# Side-chain substitutions in an antibody Fv against CAAU_1667

The target is CAAU_1667, a bacterial protein of the UPF0102 family. The site covers its helical N-terminal region, the strand that follows, and a loop near the C-terminus.

Target sequence: MFNKKKLGYLGEEIASRYLINKGYLIIQKNFRTKFGEIDIIARDGRYLVFVEVKLRKSLNLGYPREAVDYYKQQRIRNLANLYLAKKRIKDAFIRFDVVEIMLDENENVKSIYLIQNAFE

Starting Fv: VH: QVQLVQSGAEVKKPGSSVKVSCKASGGTSSIALVHWVRQAPGQGLEWMGGIIPNLNLADYNQRFKGRVTITADESTSTAYMELSSLRSEDTAVYYCARTDLPLSSYDLDDYWGQGTLVTVSS VL: DIVMTQTPLSLSVTPGQPASISCRSSQSLDLDSDYIYLHWYLQKPGQSPQLLIYFASDRASGVPDRFSGSGSGTDFTLKISRVEAEDVGVYYCMQDLLSPYTFGQGTKLEIK

In silico complex, binder last:
């Protein structure tokens, strides 16, 4: 079974490097509060992007993949607002992205998918 | 039990390039982070960049922009760092470091190669 | 770049006595979370560096419990409760919050 601390660190490293290679600038990793966490905060052009990292074992080919559920989306929006308030950011173009990392049964990375603007 | 063996010492002229290899053996994890770190004589440690080998996802210290290329060959479990346009101040010991991240383990395991001395002189 | 500043840069300790090394980062390395992007390495004479502490306070595999790390925000400390001869070397703090990853200047520990 996965160590959640180590899993979070690994997922962030993989996703961060993937995003850097896509031209993102990483601002912060693991923005954590008592209300939850945002895995990565980045800049993509003029967008301030809040990124959810999903690390999944793939037992099938399979799209569609599990979307970020409604309650998780609401939490991420609330945390993004908290970040904006804490950093005193008033005028920003906001975007929510998902990086999905699929592992095979041997824990090799099978695929990485970036879903830009995954929810609003 | 993981061992990292680096290529041997090299003496290079200014303006040339060097490519250092780092071969892993001994039952490695499916996911690894490989870093390259150098140490000039009598100096501290400097991160040059790193790669996730099986994904070919590299990141570089911008101080070395344009001079460093980090690659990996998964078929041989070997990572490479190439430094071009060598200068005398590039004389250093170059280390590879590998962090194996088995998802079923609680420990973060870290392994270092023996270092490769690169001497840049006329 | 995140600047990592260690103090002291040199330390002479009588065997059996405690040692303490400070590391300060130019910006916060934690987020009130389960892990902090601050790590400690030891480079023994003539050897490659080795990981001692990761996430500010977690001991790496095989590291004796006389080594402990603490701190948050920008201020971090490595402590050795009873220094032994094998602890001689240079200690480095390192951050991997943001690229480029950076090390402190190092603290050389010697035995009196």
């Amino acid at each position: 079974m996965f160590n959640k601390k180590k899993l979070g660190y690994l997922g962030e490293e993989i996703a961060s490097r993937y995003l850097i290679n896509k031209g993102y600038l990483i601002i912060q990793k693991n923005f954590r509060t008592k209300f939850g966490e945002i895995d990565i905060i980045a800049r993509d052009g003029r967008y301030l992007v809040f990124v959810e990292v999903k690390l999944r074992k793939s037992l099938n080919l399979g799209y569609p993949r599990e979307a970020v559920d409604y309650y998780k989306q609401q939490r991420i929006r609330n945390l993004a607002n908290l970040y904006l308030a804490k950093k005193r950011i008033k005028d920003a173009f906001i975007r929510f992205d998902v990086v999905e990392i699929m592992l095979d049964e041997n824990e090799n990375v099978k695929s990485i998918y970036l879903i830009q603007n995954a929810f609003e | 039990q993981v061992q990292l063996v680096q290529s041997g010492a090299e003496v290079k002229k200014p303006g040339s390039s060097v490519k250092v290899s780092c071969k892993a053996s001994g039952g490695t994890s499916s996911i690894a982070l490989v870093h390259w770190v150098r140490q000039a004589p009598g100096q501290g440690l400097e991160w040059m960049g790193g790669i996730i080998p099986n994904l070919n996802l590299a990141d570089y210290n911008q101080r070395f922009k344009g001079r460093v290329t980090i690659t990996a060959d998964e078929s041989t479990s070997t990572a490479y760092m190439e430094l071009s346009s060598l200068r005398s101040e590039d004389t250093a010991v170059y280390y590879c470091a590998r962090t194996d991240l088995p998802l079923s383990s609680y420990d973060l395991d870290d392994y270092w190669g023996q270092g490769t001395l690169v001497t840049v002189s006329s | 770049d995140i600047v990592m500043t260690q103090t002291p840069l040199s330390l002479s300790v009588t065997p059996g006595q405690p040692a303490s090394i400070s590391c300060r980062s130019s910006q916060s390395l934690d987020l009130d979370s389960d892990y902090i992007y601050l790590h400690w390495y030891l480079q023994k004479p003539g050897q490659s560096p080795q990981l001692l502490i990761y996430f500010a306070s977690d001991r790496a595999s095989g590291v004796p419990d006389r080594f402990s790390g603490s701190g948050s925000g920008t201020d971090f400390t490595l402590k050795i409760s009873r220094v032994e001869a094998e602890d001689v070397g240079v200690y480095y703090c390192m951050q991997d919050l943001l690229s480029p990853y950076t090390f402190g200047q190092g603290t050389k520990l010697e035995i009196k």

Every structure and outcome described here is computed, and none rests on a binding measurement. Residues are numbered sequentially along each chain, without an antibody numbering scheme.

In the starting model, the heavy chain lies along the target helix and reaches the loop at E107 to V109. The light chain meets the same helix and the stretch from Q28 to R32. Each mutant is made from and compared with the reference, the best design so far, which is initially the starting Fv.

## 1. Light-chain F55Q

Light-chain F55Q is predicted to diminish binding sharply. In the reference, this CDR-L2 phenylalanine rests against target K5 and Y9, whereas the mutant cannot be placed reliably on the target. A ring suits both a tyrosine and the aliphatic stem of a lysine, and a flexible, polar glutamine probably cannot replace that packing. F55 is kept.

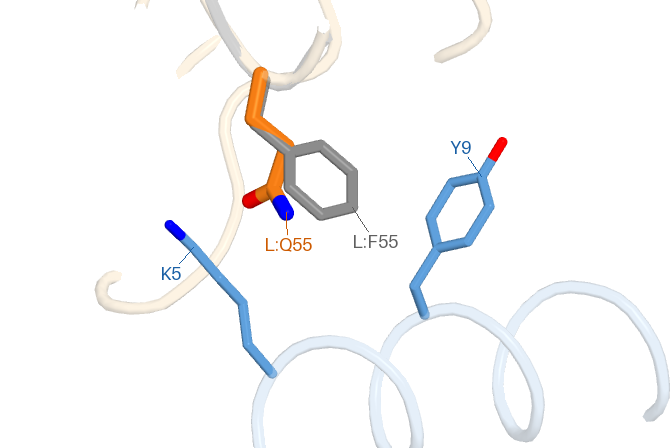
Light-chain F55Q is overlaid on the reference pose near target K5 and Y9, with the old side chain gray, the new one orange and target residues blue. Only one of the repeated predictions is pictured each time, with dashes for its possible hydrogen bonds; the text counts only contacts that most of the models share.

## 2. Light-chain S33A

Light-chain S33A leaves predicted binding essentially unchanged. Serine and alanine at this CDR-L1 position both merely graze target N30 and R32, so the hydroxyl appears to contribute little. The reference stands.

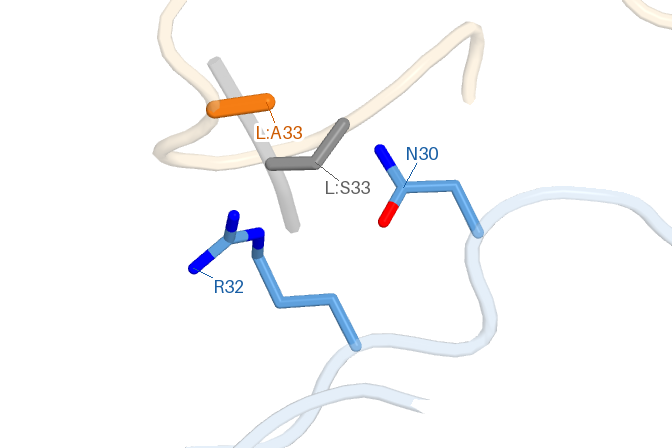
Light-chain S33A is shown beside target N30 and R32.

## 3. Light-chain L97Y

Light-chain L97Y is superior by the score and becomes the reference. The CDR-L3 leucine hardly reaches target K29. Tyrosine packs against Q28 and K29 and forms hydrogen bonds with K29 that involve the backbone of each residue. The larger side chain, with its flat face and polar tip, plausibly seats the loop more firmly on the target strand. Elsewhere, heavy-chain Y106 loses its packing against target N3.

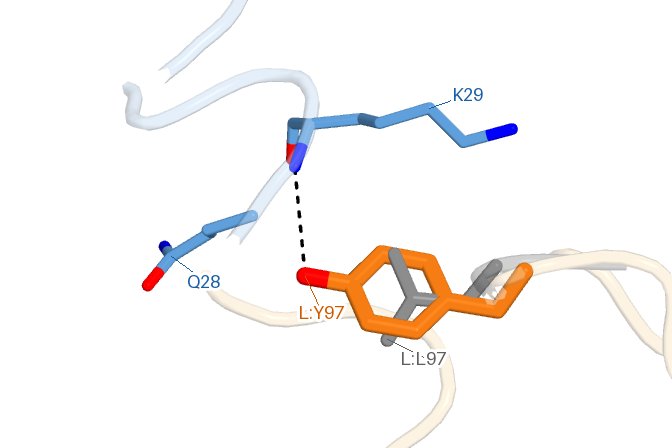
Light-chain L97Y is shown with target Q28 and K29.

## 4. Heavy-chain Y106E

Heavy-chain Y106E is predicted to boost binding and is carried forward. The CDR-H3 tyrosine only brushes target F2, N3 and K6, while glutamate hydrogen-bonds to N3. Light-chain L98 also gains packing against target I27, and light-chain Y35 loses a hydrogen bond to the backbone of target Y9. A smaller polar residue may suit this edge of the site better than an underused ring, so the new bond need not be the cause.

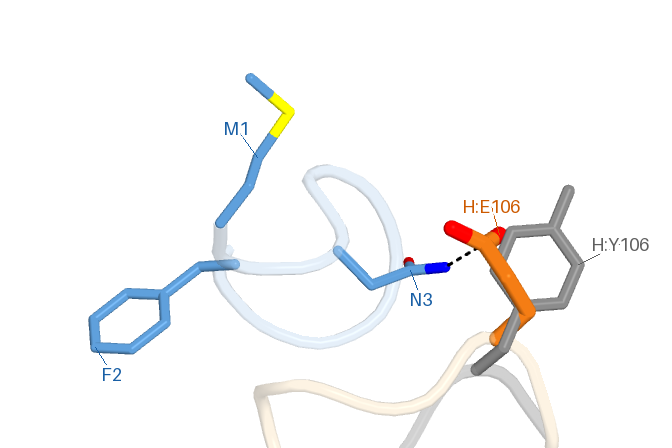
Heavy-chain Y106E is shown near target M1, F2 and N3.

## 5. Heavy-chain T99I/light-chain D96E

Heavy-chain T99I/light-chain D96E scores about level with the reference. Neither residue at heavy-chain 99, in CDR-H3, makes a lasting target contact. In CDR-L3, glutamate keeps the aspartate's hydrogen bond and packing with target Y9 and adds a backbone hydrogen bond to K29, but it lies near the similarly charged target E13. Heavy-chain S30 also loses its bond to the backbone of target E107. These gains and losses may cancel, and neither substitution is kept.

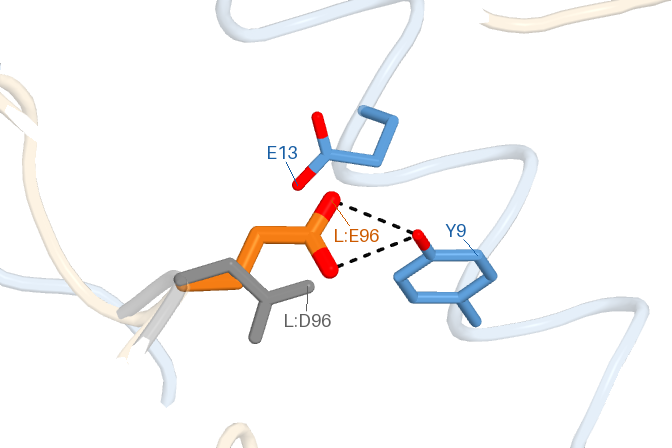
Light-chain D96E is shown with target Y9 and E13.

## 6. Heavy-chain E106N

Heavy-chain E106N makes no appreciable difference to predicted binding. Asparagine gives up the hydrogen bond to target N3 and only skims N3 and K6, while heavy-chain S104 gains a backbone hydrogen bond to target E107. Neither the negative charge nor the N3 bond therefore seems essential, and the earlier gain may owe more to replacing the tyrosine. E106 stays.

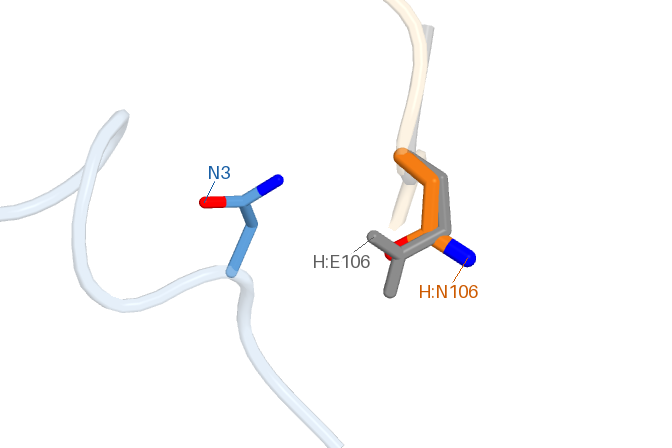
Heavy-chain E106N is shown next to target N3.

## 7. Heavy-chain G50R/light-chain F55Y

Heavy-chain G50R/light-chain F55Y is far inferior by the score and is dropped. In the reference, G50 in CDR-H2 lightly touches target R17, and F55 lies against target K5 and Y9. The mutant yields no dependable model of the complex. Arginine could crowd the glycine's space and repel R17, or the added hydroxyl could fit poorly at light-chain 55. The pair does not separate these possibilities.

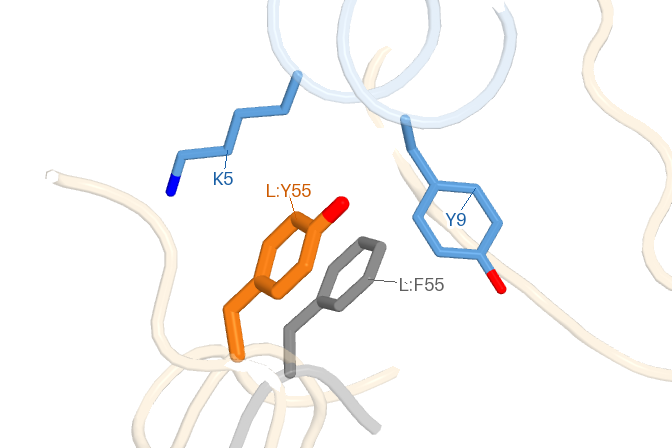
Light-chain F55Y is shown with target K5 and Y9.

## 8. Light-chain Y97E

Light-chain Y97E is predicted to diminish binding greatly. It removes the tyrosine that engages target Q28 and K29, and the resulting pose is too uncertain to assign contacts. Although glutamate might seem a natural partner for a lysine, it fares worse than either tyrosine or leucine. The position probably needs nonpolar surface more than a complementary charge, and Y97 is retained.

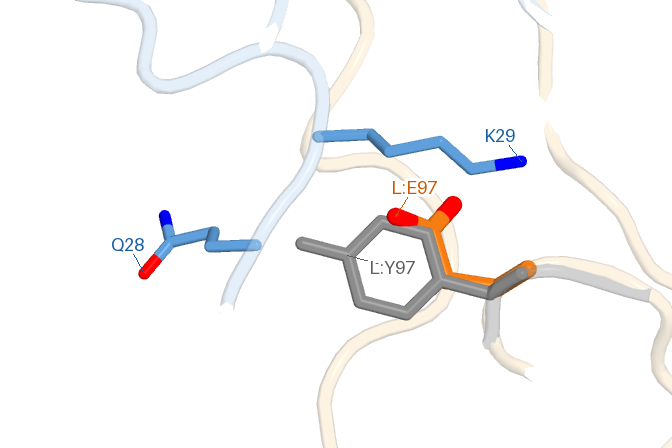
Light-chain Y97E is overlaid on the reference pose beside target Q28 and K29.

## 9. Heavy-chain S104R

With heavy-chain S104R, predicted binding stays about the same. The CDR-H3 serine has only marginal contact with target M1 and E107. Arginine forms a salt bridge with E107 but also approaches target K57, where repulsion may offset the attraction. The reference keeps serine.

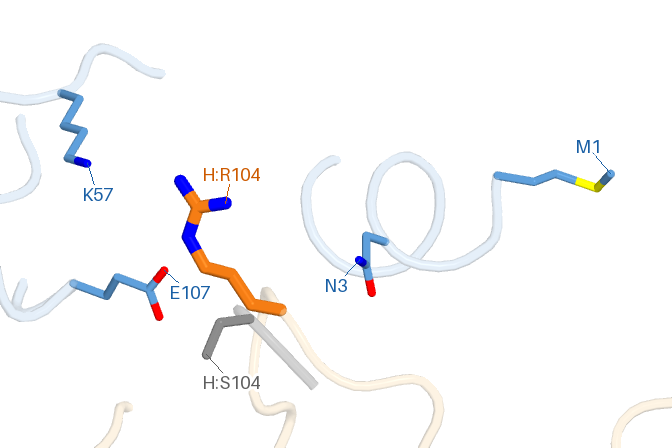
Heavy-chain S104R is shown among target M1, N3, K57 and E107.

## 10. Heavy-chain I31F/light-chain F55Q

Heavy-chain I31F/light-chain F55Q is inferior by the score, and by a wide margin. In the reference, I31 in CDR-H1 sits against target L10 and V109, and F55 against target K5 and Y9. The mutant has no trustworthy placement. Since F55Q alone causes a large loss in the starting Fv, it could account for this one, leaving the effect of I31F unknown. Neither is kept.

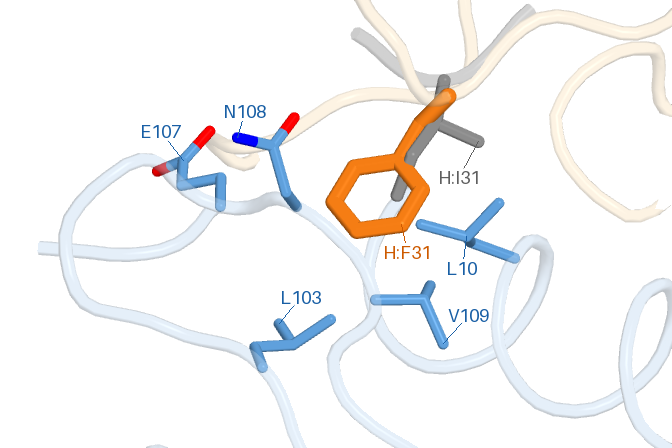
Heavy-chain I31F is overlaid on the reference pose with target L10, L103, E107, N108 and V109.

## 11. Heavy-chain D107K

Heavy-chain D107K is neutral by the score. This CDR-H3 position hydrogen-bonds to target K6 through its backbone both before and after, which probably explains why a charge reversal is tolerated. Heavy-chain E106 gains a backbone hydrogen bond to target N3 without evident benefit. D107 remains.

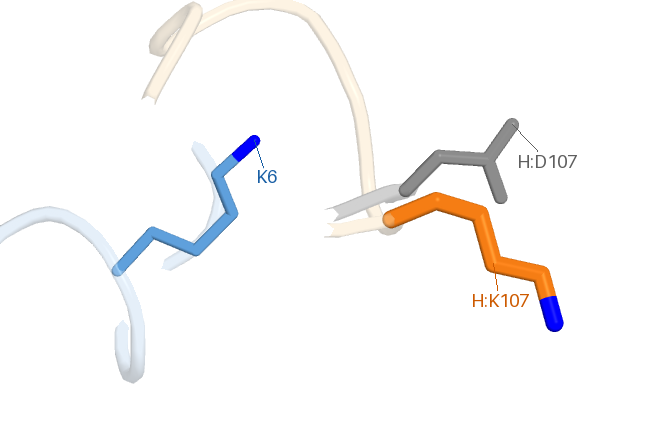
Heavy-chain D107K is shown beside target K6.

## 12. Heavy-chain L101F/light-chain D30G

Heavy-chain L101F/light-chain D30G is predicted to boost binding, and both substitutions enter the reference. In CDR-H3, phenylalanine packs against target Y9 and L10, as leucine does. Light-chain 30, in CDR-L1, has no persistent target contact as either aspartate or glycine. The unchanged contacts do not explain the gain. The ring may cover the helix more fully, or glycine may relax its loop, but neither can be credited alone.

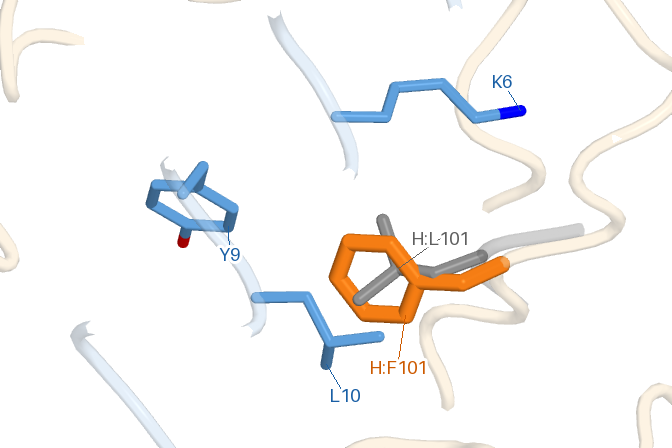
Heavy-chain L101F is shown with target K6, Y9 and L10.

## 13. Heavy-chain P102K

Heavy-chain P102K has little effect on predicted binding and is not adopted. Lysine preserves the proline's backbone hydrogen bond to target K6, suggesting that CDR-H3 can present this stretch of main chain without the rigid ring.

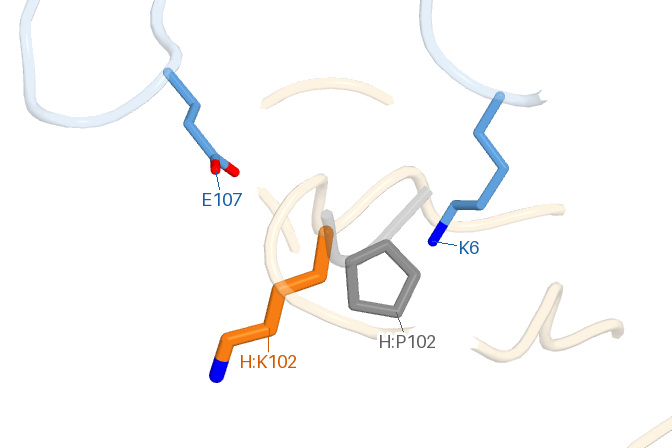
Heavy-chain P102K is shown near target K6 and E107.

## 14. Light-chain Y37N/L98I

Light-chain Y37N/L98I roughly matches the reference by the score. Y37 in CDR-L1 packs against target Y9 and K29 and hydrogen-bonds to E12, whereas asparagine makes only glancing contact with Y9, K29 and N30. In CDR-L3, L98I shifts packing from target I26 and I27 to Q28.

Other contacts rearrange. Heavy-chain I31 and L33 gain packing against target E107 and Y9, respectively. Light-chain Y35 gains a hydrogen bond to the backbone of target G8 but stops packing against E12, and light-chain D34 loses its packing and backbone bond with target K5. The new contacts may compensate for those lost, so the pair does not prove Y37 dispensable. The reference is unchanged.

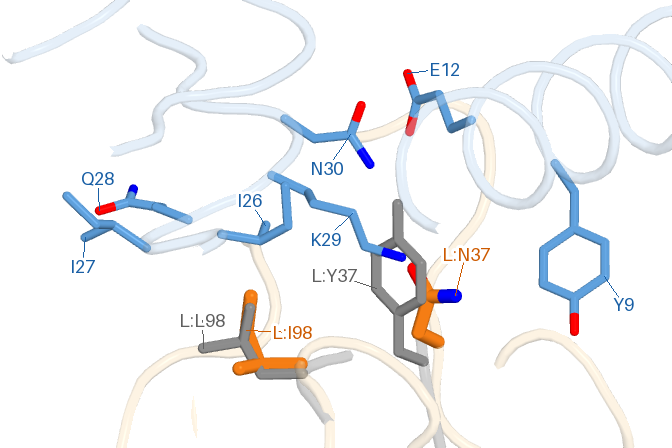
Light-chain Y37N/L98I is shown with target Y9, E12 and I26 through N30.

## 15. Heavy-chain F101A

Heavy-chain F101A is predicted to diminish binding. Alanine still touches target L10 and now meets K6, but the packing against Y9 is gone. Leucine and phenylalanine both reach Y9 and L10, so the position appears to need enough hydrophobic bulk to span them. F101 is kept.

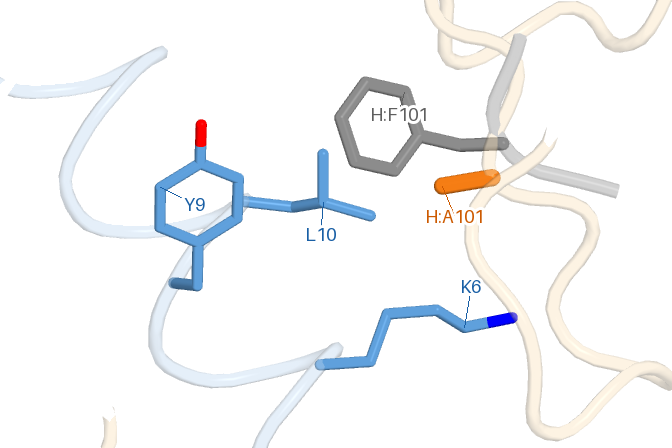
Heavy-chain F101A is shown with target K6, Y9 and L10.

## The best design and what the target favors

The best design carries heavy-chain L101F/Y106E and light-chain D30G/L97Y. It is far superior to the starting Fv by the score, and its interface is modelled with confidence.

Final Fv: VH: QVQLVQSGAEVKKPGSSVKVSCKASGGTSSIALVHWVRQAPGQGLEWMGGIIPNLNLADYNQRFKGRVTITADESTSTAYMELSSLRSEDTAVYYCARTDFPLSSEDLDDYWGQGTLVTVSS VL: DIVMTQTPLSLSVTPGQPASISCRSSQSLGLDSDYIYLHWYLQKPGQSPQLLIYFASDRASGVPDRFSGSGSGTDFTLKISRVEAEDVGVYYCMQDYLSPYTFGQGTKLEIK

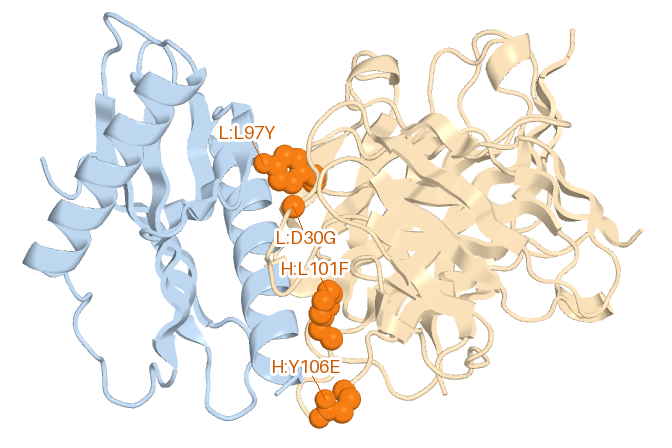
The final complex is shown with the target pale blue, the Fv pale orange and the side chains that differ from the start as orange spheres.

The predictions favor broad packing surfaces on the target helix and strand. The best-supported choices are phenylalanine at light-chain 55 against target K5 and Y9, a large hydrophobic residue at heavy-chain 101 across target Y9 and L10, and tyrosine at light-chain 97 against target Q28 and K29. At heavy-chain 106, near target N3, glutamate or asparagine is preferred to tyrosine.

Around these, the model places light-chain Y35 and Y37 on target E12, light-chain D96 on target Y9, and light-chain D58 in a salt bridge with target K5. Aliphatic heavy-chain I31, I52 and L55 cover the patch formed by target L10, I14 and V109. None of these positions is varied alone. Heavy-chain 102 and 107 hold target K6 through the backbone, and each tolerates lysine.

The predictions argue against glutamine at light-chain 55, glutamate at light-chain 97, alanine at heavy-chain 101 and the pair heavy-chain G50R/light-chain F55Y. A peripheral salt bridge from heavy-chain 104 brings no net gain. Overall, they favor preserving the packing around target Y9, L10 and K29 over adding charge pairs.